Interviewer: What is the target, and where does the binder sit?

Designer: It is a LAGLIDADG homing endonuclease domain-containing protein from Micrococcaceae, possibly just one domain of it. The site is a largely helical surface, with nonpolar side chains in the middle and charges around the rim. The structures and outcomes here are all computed predictions, not laboratory measurements.

Interviewer: The target sequence is MNFNEPDLMFALGVLERDGKFHRPRTAPDGRRRTVVEAILGKRDADKLAAFLGVEARANGSKYSVRVRGTNAEELLTELMPRLSESSQGFAVAAMTRGPQK

The starting minibinder, 77 residues long, is HEEEEESFEDLLENIESLINVFKRIAKRIKNGTDFERMLRFMKRLEKGFSGEGRKKFKKFVEEFAEEYAEFLKEKQQ

Folding the sequences together gives this model.
């Protein structure tokens, strides 16, 4: 996935502030995938969703933007050197595979 | 006290997965600033490991730093 710098820096700022990086427990289909999501105001959600090629979805008074799987891993890989140390920890944990407990 | 400790084998599996993640990131590092930030983060993670897991991760971190530093020196010349 090719990221232009202005869009990448916008995503960095939003996801550093409001992003969640995780690997949810086994879904009904039995697969665990890397997920990047954020719940944002409409303007930021629309812009982030357009950048990520997904749809923002209503979530109460705000909007949810979610990307998962390989696309989420590619996004986090591009962001990784520029994230804060705490966000780097969450991002690595979201991408690290281990045995299911 | 909840079951929070993992077996030695589980720790080694987590370390190998972690190393693979960093190998993927390393392929996309484009400049010295990004390299230095990633190296700093890896060294901080290393302090959180112990035993054989820490030794294996430390070896990877040292190899990462040596190879990339050589690349950056060549690029600057």

How do they meet?

Designer: Mainly through the binder's second and third helices, which cover the target's Met80, Pro81, Val92 and Met95 and form salt bridges with its Glu73, Glu78, Arg82 and Glu85.

Interviewer: Each step mutates the parent sequence, the best binder so far. What happens with Phe22 to Glu and Arg24 to Asn?

Designer: Computed binding goes down sharply. Phe22 rests against the target's Val92 in the parent, and Arg24 pairs with its Glu73. The variant cannot be placed reliably. A carboxylate probably suits that greasy spot poorly, and Asn cannot form the salt bridge, so either could be responsible.

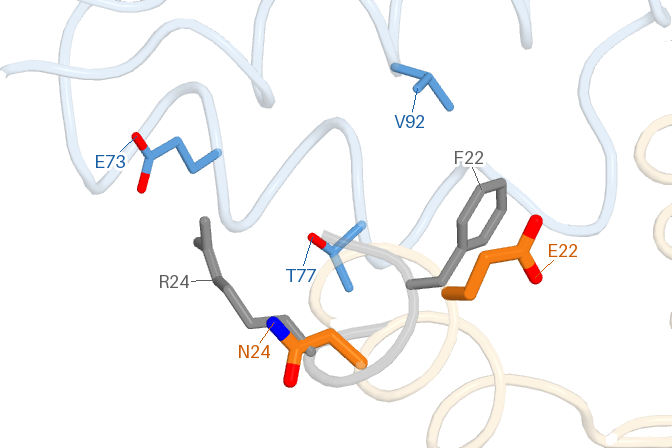
Arg24 to Asn and Phe22 to Glu near the target's Glu73, Thr77 and Val92, with old side chains gray, new ones orange and target residues blue. These views use one predicted model apiece and draw its polar contacts as dashes; the text goes by what most predictions agree on, which may be fewer bonds.

Interviewer: And Ile25 to Arg with Asp34 to Glu?

Designer: That is a far poorer predicted binder, again with no dependable placement. The parent's Ile25 lies against the target's Thr77 and Met80, while Asp34 touches its Pro81 and pairs with its Arg82. Glu preserves the charge, so I suspect the Arg, which brings a charge into a nonpolar contact.

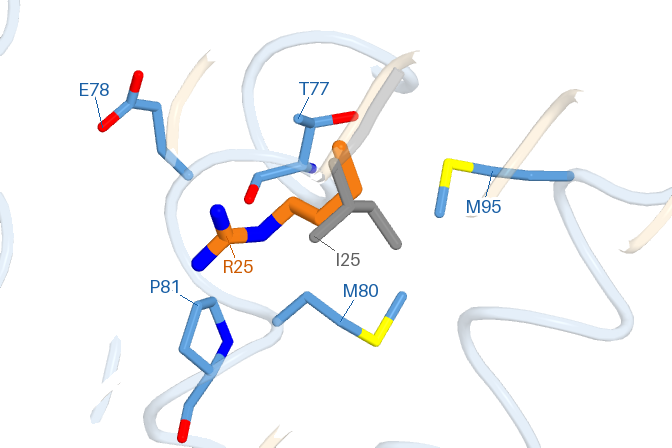
Ile25 to Arg, with the variant laid onto the parent's pose, near the target's Thr77, Met80 and Pro81.

Interviewer: What about Arg37 to Phe and Met38 to Leu?

Designer: The pair is computed to be strongly unfavorable. Arg37 hydrogen-bonds to the target backbone at Pro81, Arg82 and Leu83, and Met38 contacts the target's Met80 and Pro81. The variant's pose is uncertain, but a Phe side chain cannot donate those bonds, which may explain the drop.

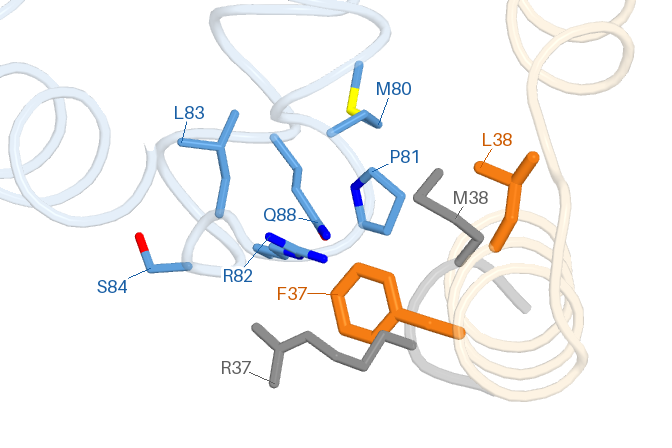
Arg37 to Phe and Met38 to Leu beside the target's Met80, Pro81, Arg82 and Leu83.

Interviewer: How does Glu13 to Tyr with Arg37 to Tyr fare?

Designer: It comes out behind in the prediction. Tyr13 makes fuller contact with the target's Pro99 than Glu does. Tyr37 bonds to the target backbone at Leu83 and Glu85 but gives up the bonds to Pro81 and Arg82, and the binder's Phe22 leaves the target's Val92. A single hydroxyl may be a poor substitute for arginine's several donors.

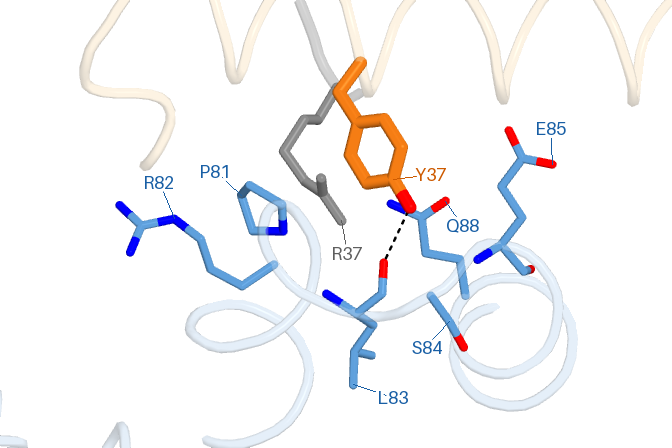
Arg37 to Tyr among the target's Pro81, Arg82, Leu83 and Glu85.

Interviewer: Next come Leu11 to Ala and Met38 to Val.

Designer: The modelled interface improves, and this becomes the parent sequence. Leu11 has no steady target contact, whereas Ala11 meets the target's Thr96. Val38 keeps the target's Pro81 and releases its Met80, which the binder's Phe41 now reaches. Smaller side chains may let the helices settle closer, though neither mutation can take the credit alone.

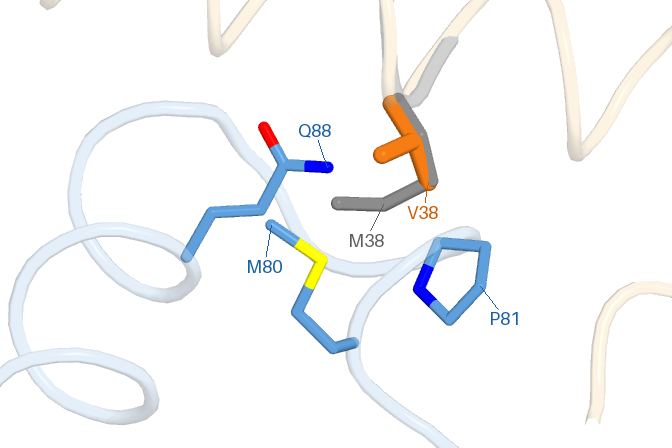
Met38 to Val near the target's Met80, Pro81 and Gln88.

Interviewer: What do Leu18 to Gln and Ile29 to Met do?

Designer: Computed binding goes down. Gln18 presses more fully against the target's Val92 and Thr96 than Leu does, and position 29 only grazes the target's Pro81 either way. The contacts don't explain the loss, although burying a polar amide beside valine could be costly.

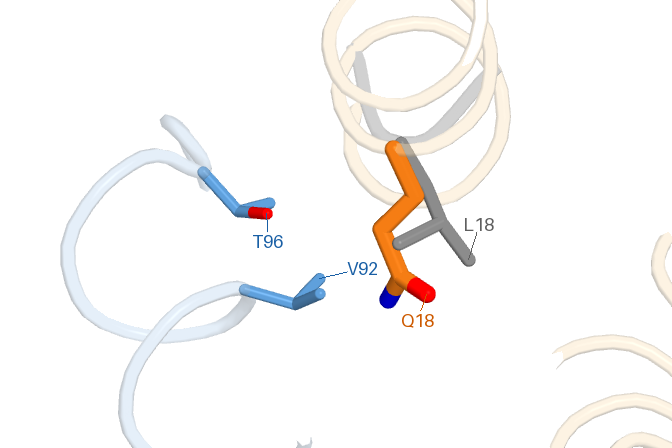
Leu18 to Gln beside the target's Val92 and Thr96.

Interviewer: And Glu4 to Gln with Ala26 to Gly?

Designer: This one comes out ahead in the prediction, and both mutations carry forward. Glu4 has no lasting contact, but Gln4 lies against the target's Lys20 and Phe90 and hydrogen-bonds to the backbone of its Phe21. The binder's Glu3 also engages the target's Lys20 and His22, and its Glu6 meets the target's Arg25. The neutral amide plausibly helps seat the first helix. Position 26 stays off the target, but an indirect effect is possible.

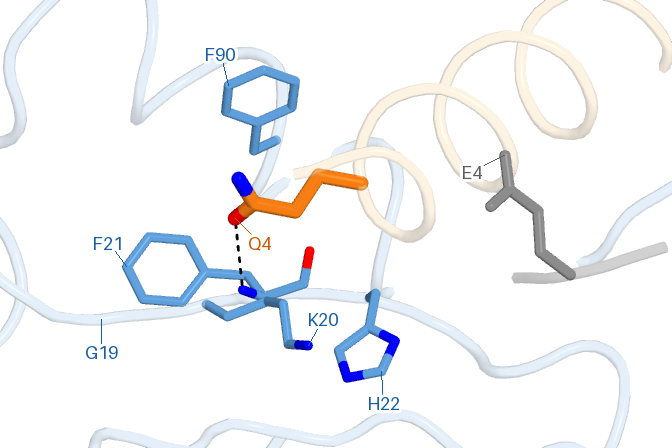
Glu4 to Gln, with the old binder laid onto the new pose, near the target's Lys20, Phe21 and Phe90.

Interviewer: What about Asp10 to Glu and Asp34 to Glu?

Designer: Computed binding is essentially unchanged, so the parent stays. Position 10 still pairs with the target's Arg25 and Arg32, and position 34 with its Arg82. Both seem to tolerate a longer acid, which adds to my suspicion of Ile25 to Arg earlier.

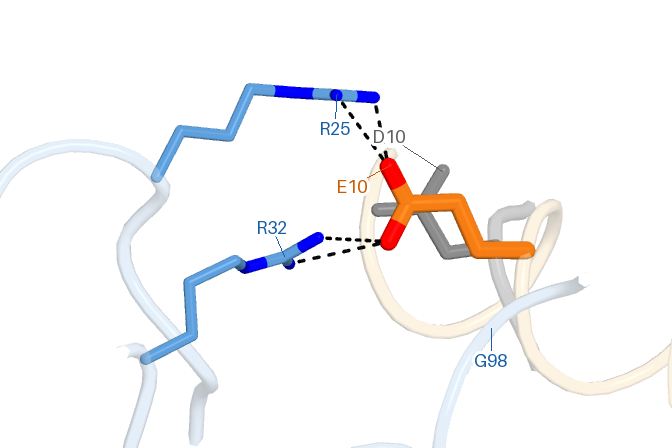
Asp10 to Glu facing the target's Arg25 and Arg32.

Interviewer: How about Gln4 to Leu with Arg37 to Tyr?

Designer: The modelled interface deteriorates badly. Leu4 keeps the target's Phe90 but loses its Lys20 and the backbone bond to its Phe21. The binder's Glu3 and Ser7 lose nearby contacts too. Tyr37 only brushes the target's Pro81, where Arg sits firmly. The first helix appears to loosen without the amide, though Tyr may share the blame.

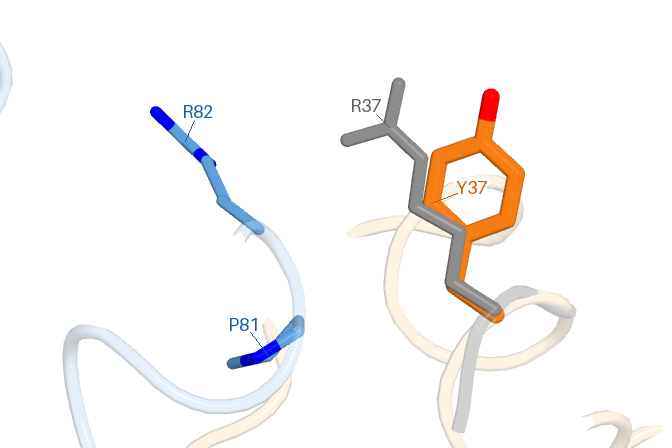
Arg37 to Tyr near the target's Pro81 and Arg82.

Interviewer: What follows from Phe22 to Leu and Gln76 to Ala?

Designer: The result is a better predicted binder and the new parent sequence. Leu22 retains contact with the target's Val92, and position 76 remains away from the interface. The binder's Phe41 now also reaches that valine, and its Arg37 gains a bond to the target's Arg82 backbone. A smaller residue that is still hydrophobic may let its neighbors fit better, but the two mutations aren't separated.

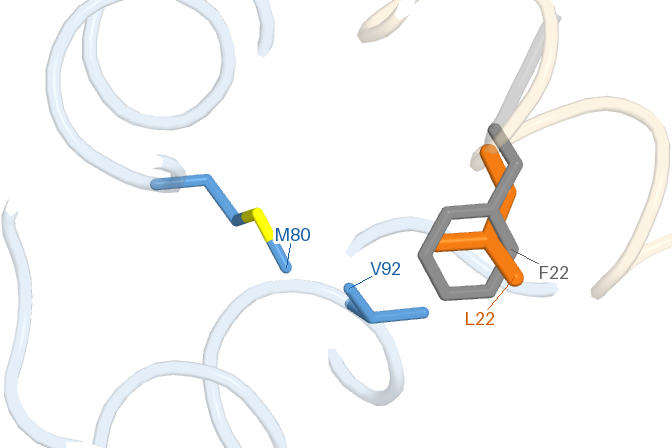
Phe22 to Leu near the target's Met80 and Val92.

Interviewer: And Phe41 to Gly with Lys59 to Arg?

Designer: They are computed to be unfavorable. Phe41 spans the target's Met80, Gln88, Gly89 and Val92, while Gly merely skims its Glu85 and Gln88. The binder's Arg44 also loses its salt bridge to that glutamate. Position 59 has no steady contact either way, so the missing ring is the likelier cause.

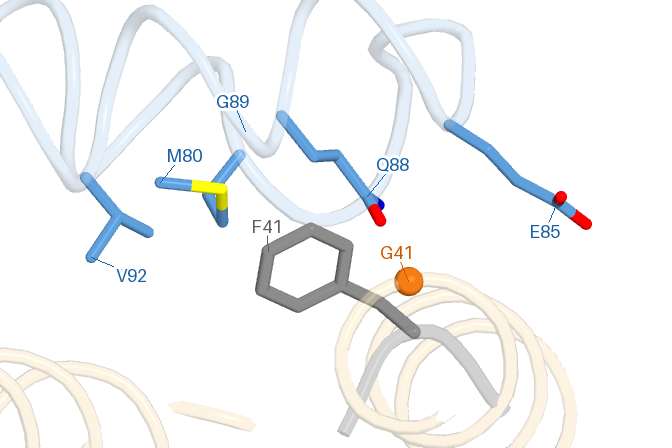
Phe41 to Gly among the target's Met80, Gln88, Gly89 and Val92.

Interviewer: What happens with Ser7 to Gly and Ile29 to Leu?

Designer: The variant falls behind in the prediction. Ser7 touches the target's His22 and bonds to the backbone of its Arg23; Gly does neither, and the binder's Asp10 loses the target's Arg32. Leu29 gains contact with the target's Pro81, but the binder's Arg37 now sits near the like-charged target Arg82. Either change could hurt.

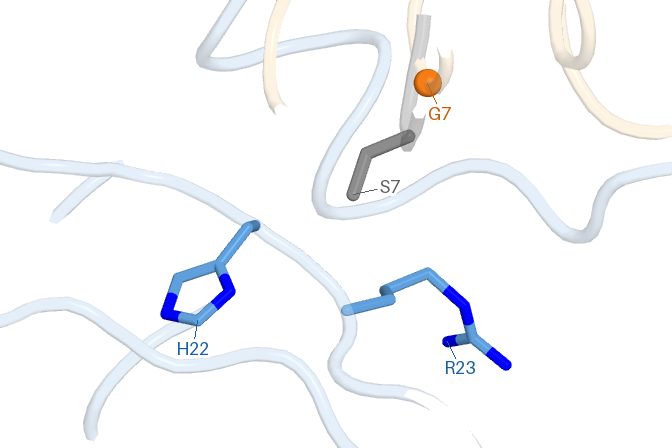
Ser7 to Gly beside the target's His22 and Arg23.

Interviewer: Suppose Ile29 to Leu comes with Asp10 to Glu instead?

Designer: It is a poorer predicted binder. Glu10 keeps the salt bridges but loses the target's Pro99. Leu29 again meets the target's Pro81, while the binder's Arg37 loses its backbone bonds to that proline and Arg82. Since Glu10 is tolerated in an earlier parent, I suspect Leu29 of disturbing Arg37.

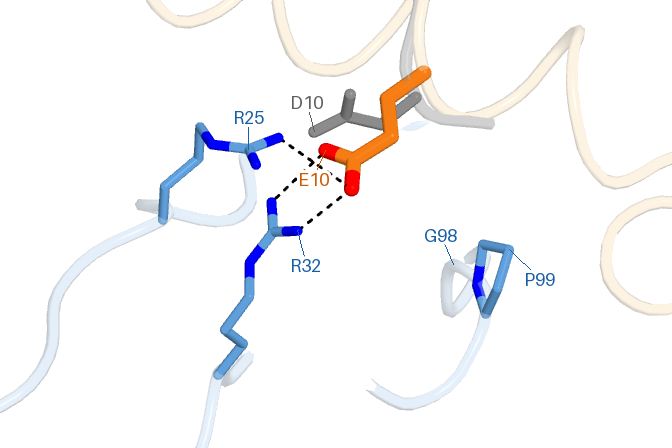
Asp10 to Glu near the target's Arg25, Arg32 and Pro99.

Interviewer: What about Phe41 to Ile and Arg44 to Ser?

Designer: Computed binding goes down steeply. Ile41 holds the target's Met80 and Gln88 but misses its Gly89 and Val92. Ser44 gives up arginine's salt bridge with the target's Glu85, and the binder's Asp34 loses its own with the target's Arg82. Less nonpolar coverage and lost charge pairing probably add up.

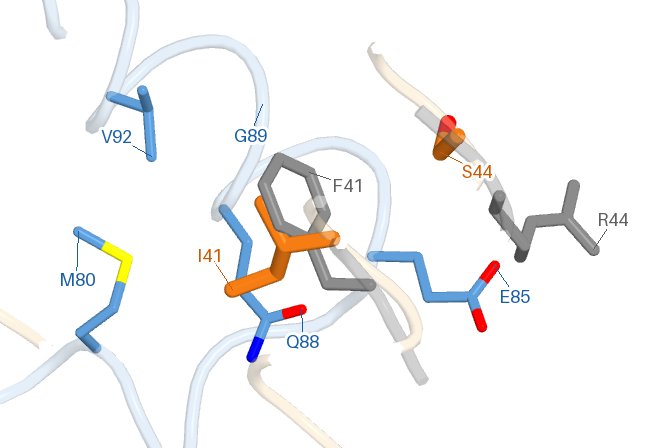
Phe41 to Ile and Arg44 to Ser near the target's Met80, Glu85, Gly89 and Val92.

Interviewer: And Arg37 to Asn with Arg40 to Leu?

Designer: Here the modelled interface deteriorates. Asn37 keeps the bond to the target's Pro81 backbone but not those to its Arg82 and Leu83, presumably because it is too short. Leu40 cannot replace arginine's salt bridge with the target's Glu85.

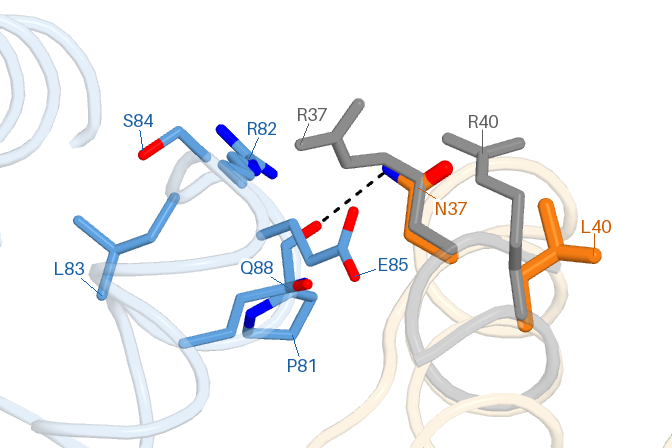
Arg37 to Asn and Arg40 to Leu near the target's Pro81, Arg82, Leu83 and Glu85.

Interviewer: How do Glu6 to Arg and Arg28 to Glu fare?

Designer: Together they are computed to be unfavorable. Arg6 still touches the target's Arg25, but now with the same charge. Glu28 stays against the target's Thr77, yet faces its Glu78, which Arg28 pairs with in the parent. Repulsion at either place could account for the loss.

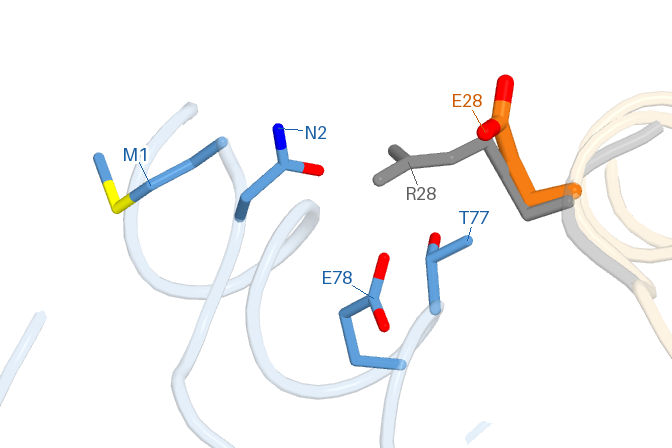
Arg28 to Glu beside the target's Thr77 and Glu78.

Interviewer: Which design is best overall?

Designer: The one carrying Glu4 to Gln, Leu11 to Ala, Phe22 to Leu, Ala26 to Gly, Met38 to Val and Gln76 to Ala. It is a far better predicted binder than the start, with a confidently modelled interface.

Its sequence is HEEQEESFEDALENIESLINVLKRIGKRIKNGTDFERVLRFMKRLEKGFSGEGRKKFKKFVEEFAEEYAEFLKEKAQ

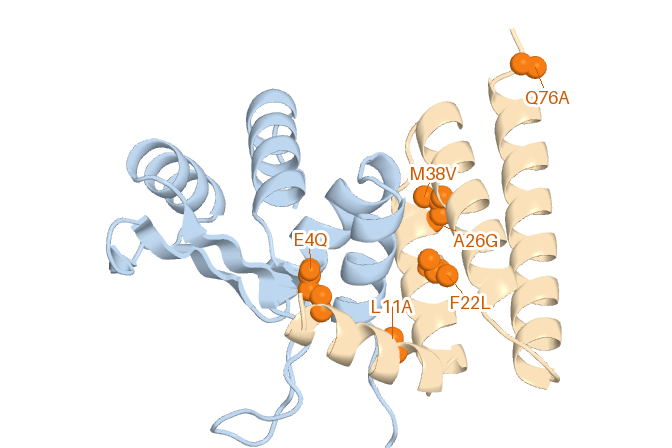
The final complex, with the target pale blue, the binder pale orange and side chains that differ from the start as orange spheres.

Interviewer: So what does this target want from a binder?

Designer: The predictions favor a nonpolar center over the target's Met80, Pro81, Val92 and Met95, supplied by the binder's Val21, Leu22, Ile25 and the broad ring of Phe41, with compact residues at 11 and 38. They favor binder Arg37, Gln4 and Ser7 for hydrogen bonds to the target backbone.

Around the rim, they favor binder arginines at 24, 28, 40 and 44 facing the target's Glu73, Glu78 and Glu85, and binder acids at 3, 6, 10 and 34 facing its Lys20, Arg25, Arg32 and Arg82. With the caution that all mutations come in pairs, they argue against charges in the center, shrinking Phe41, replacing Arg37 or Ile29, and putting like charges face to face.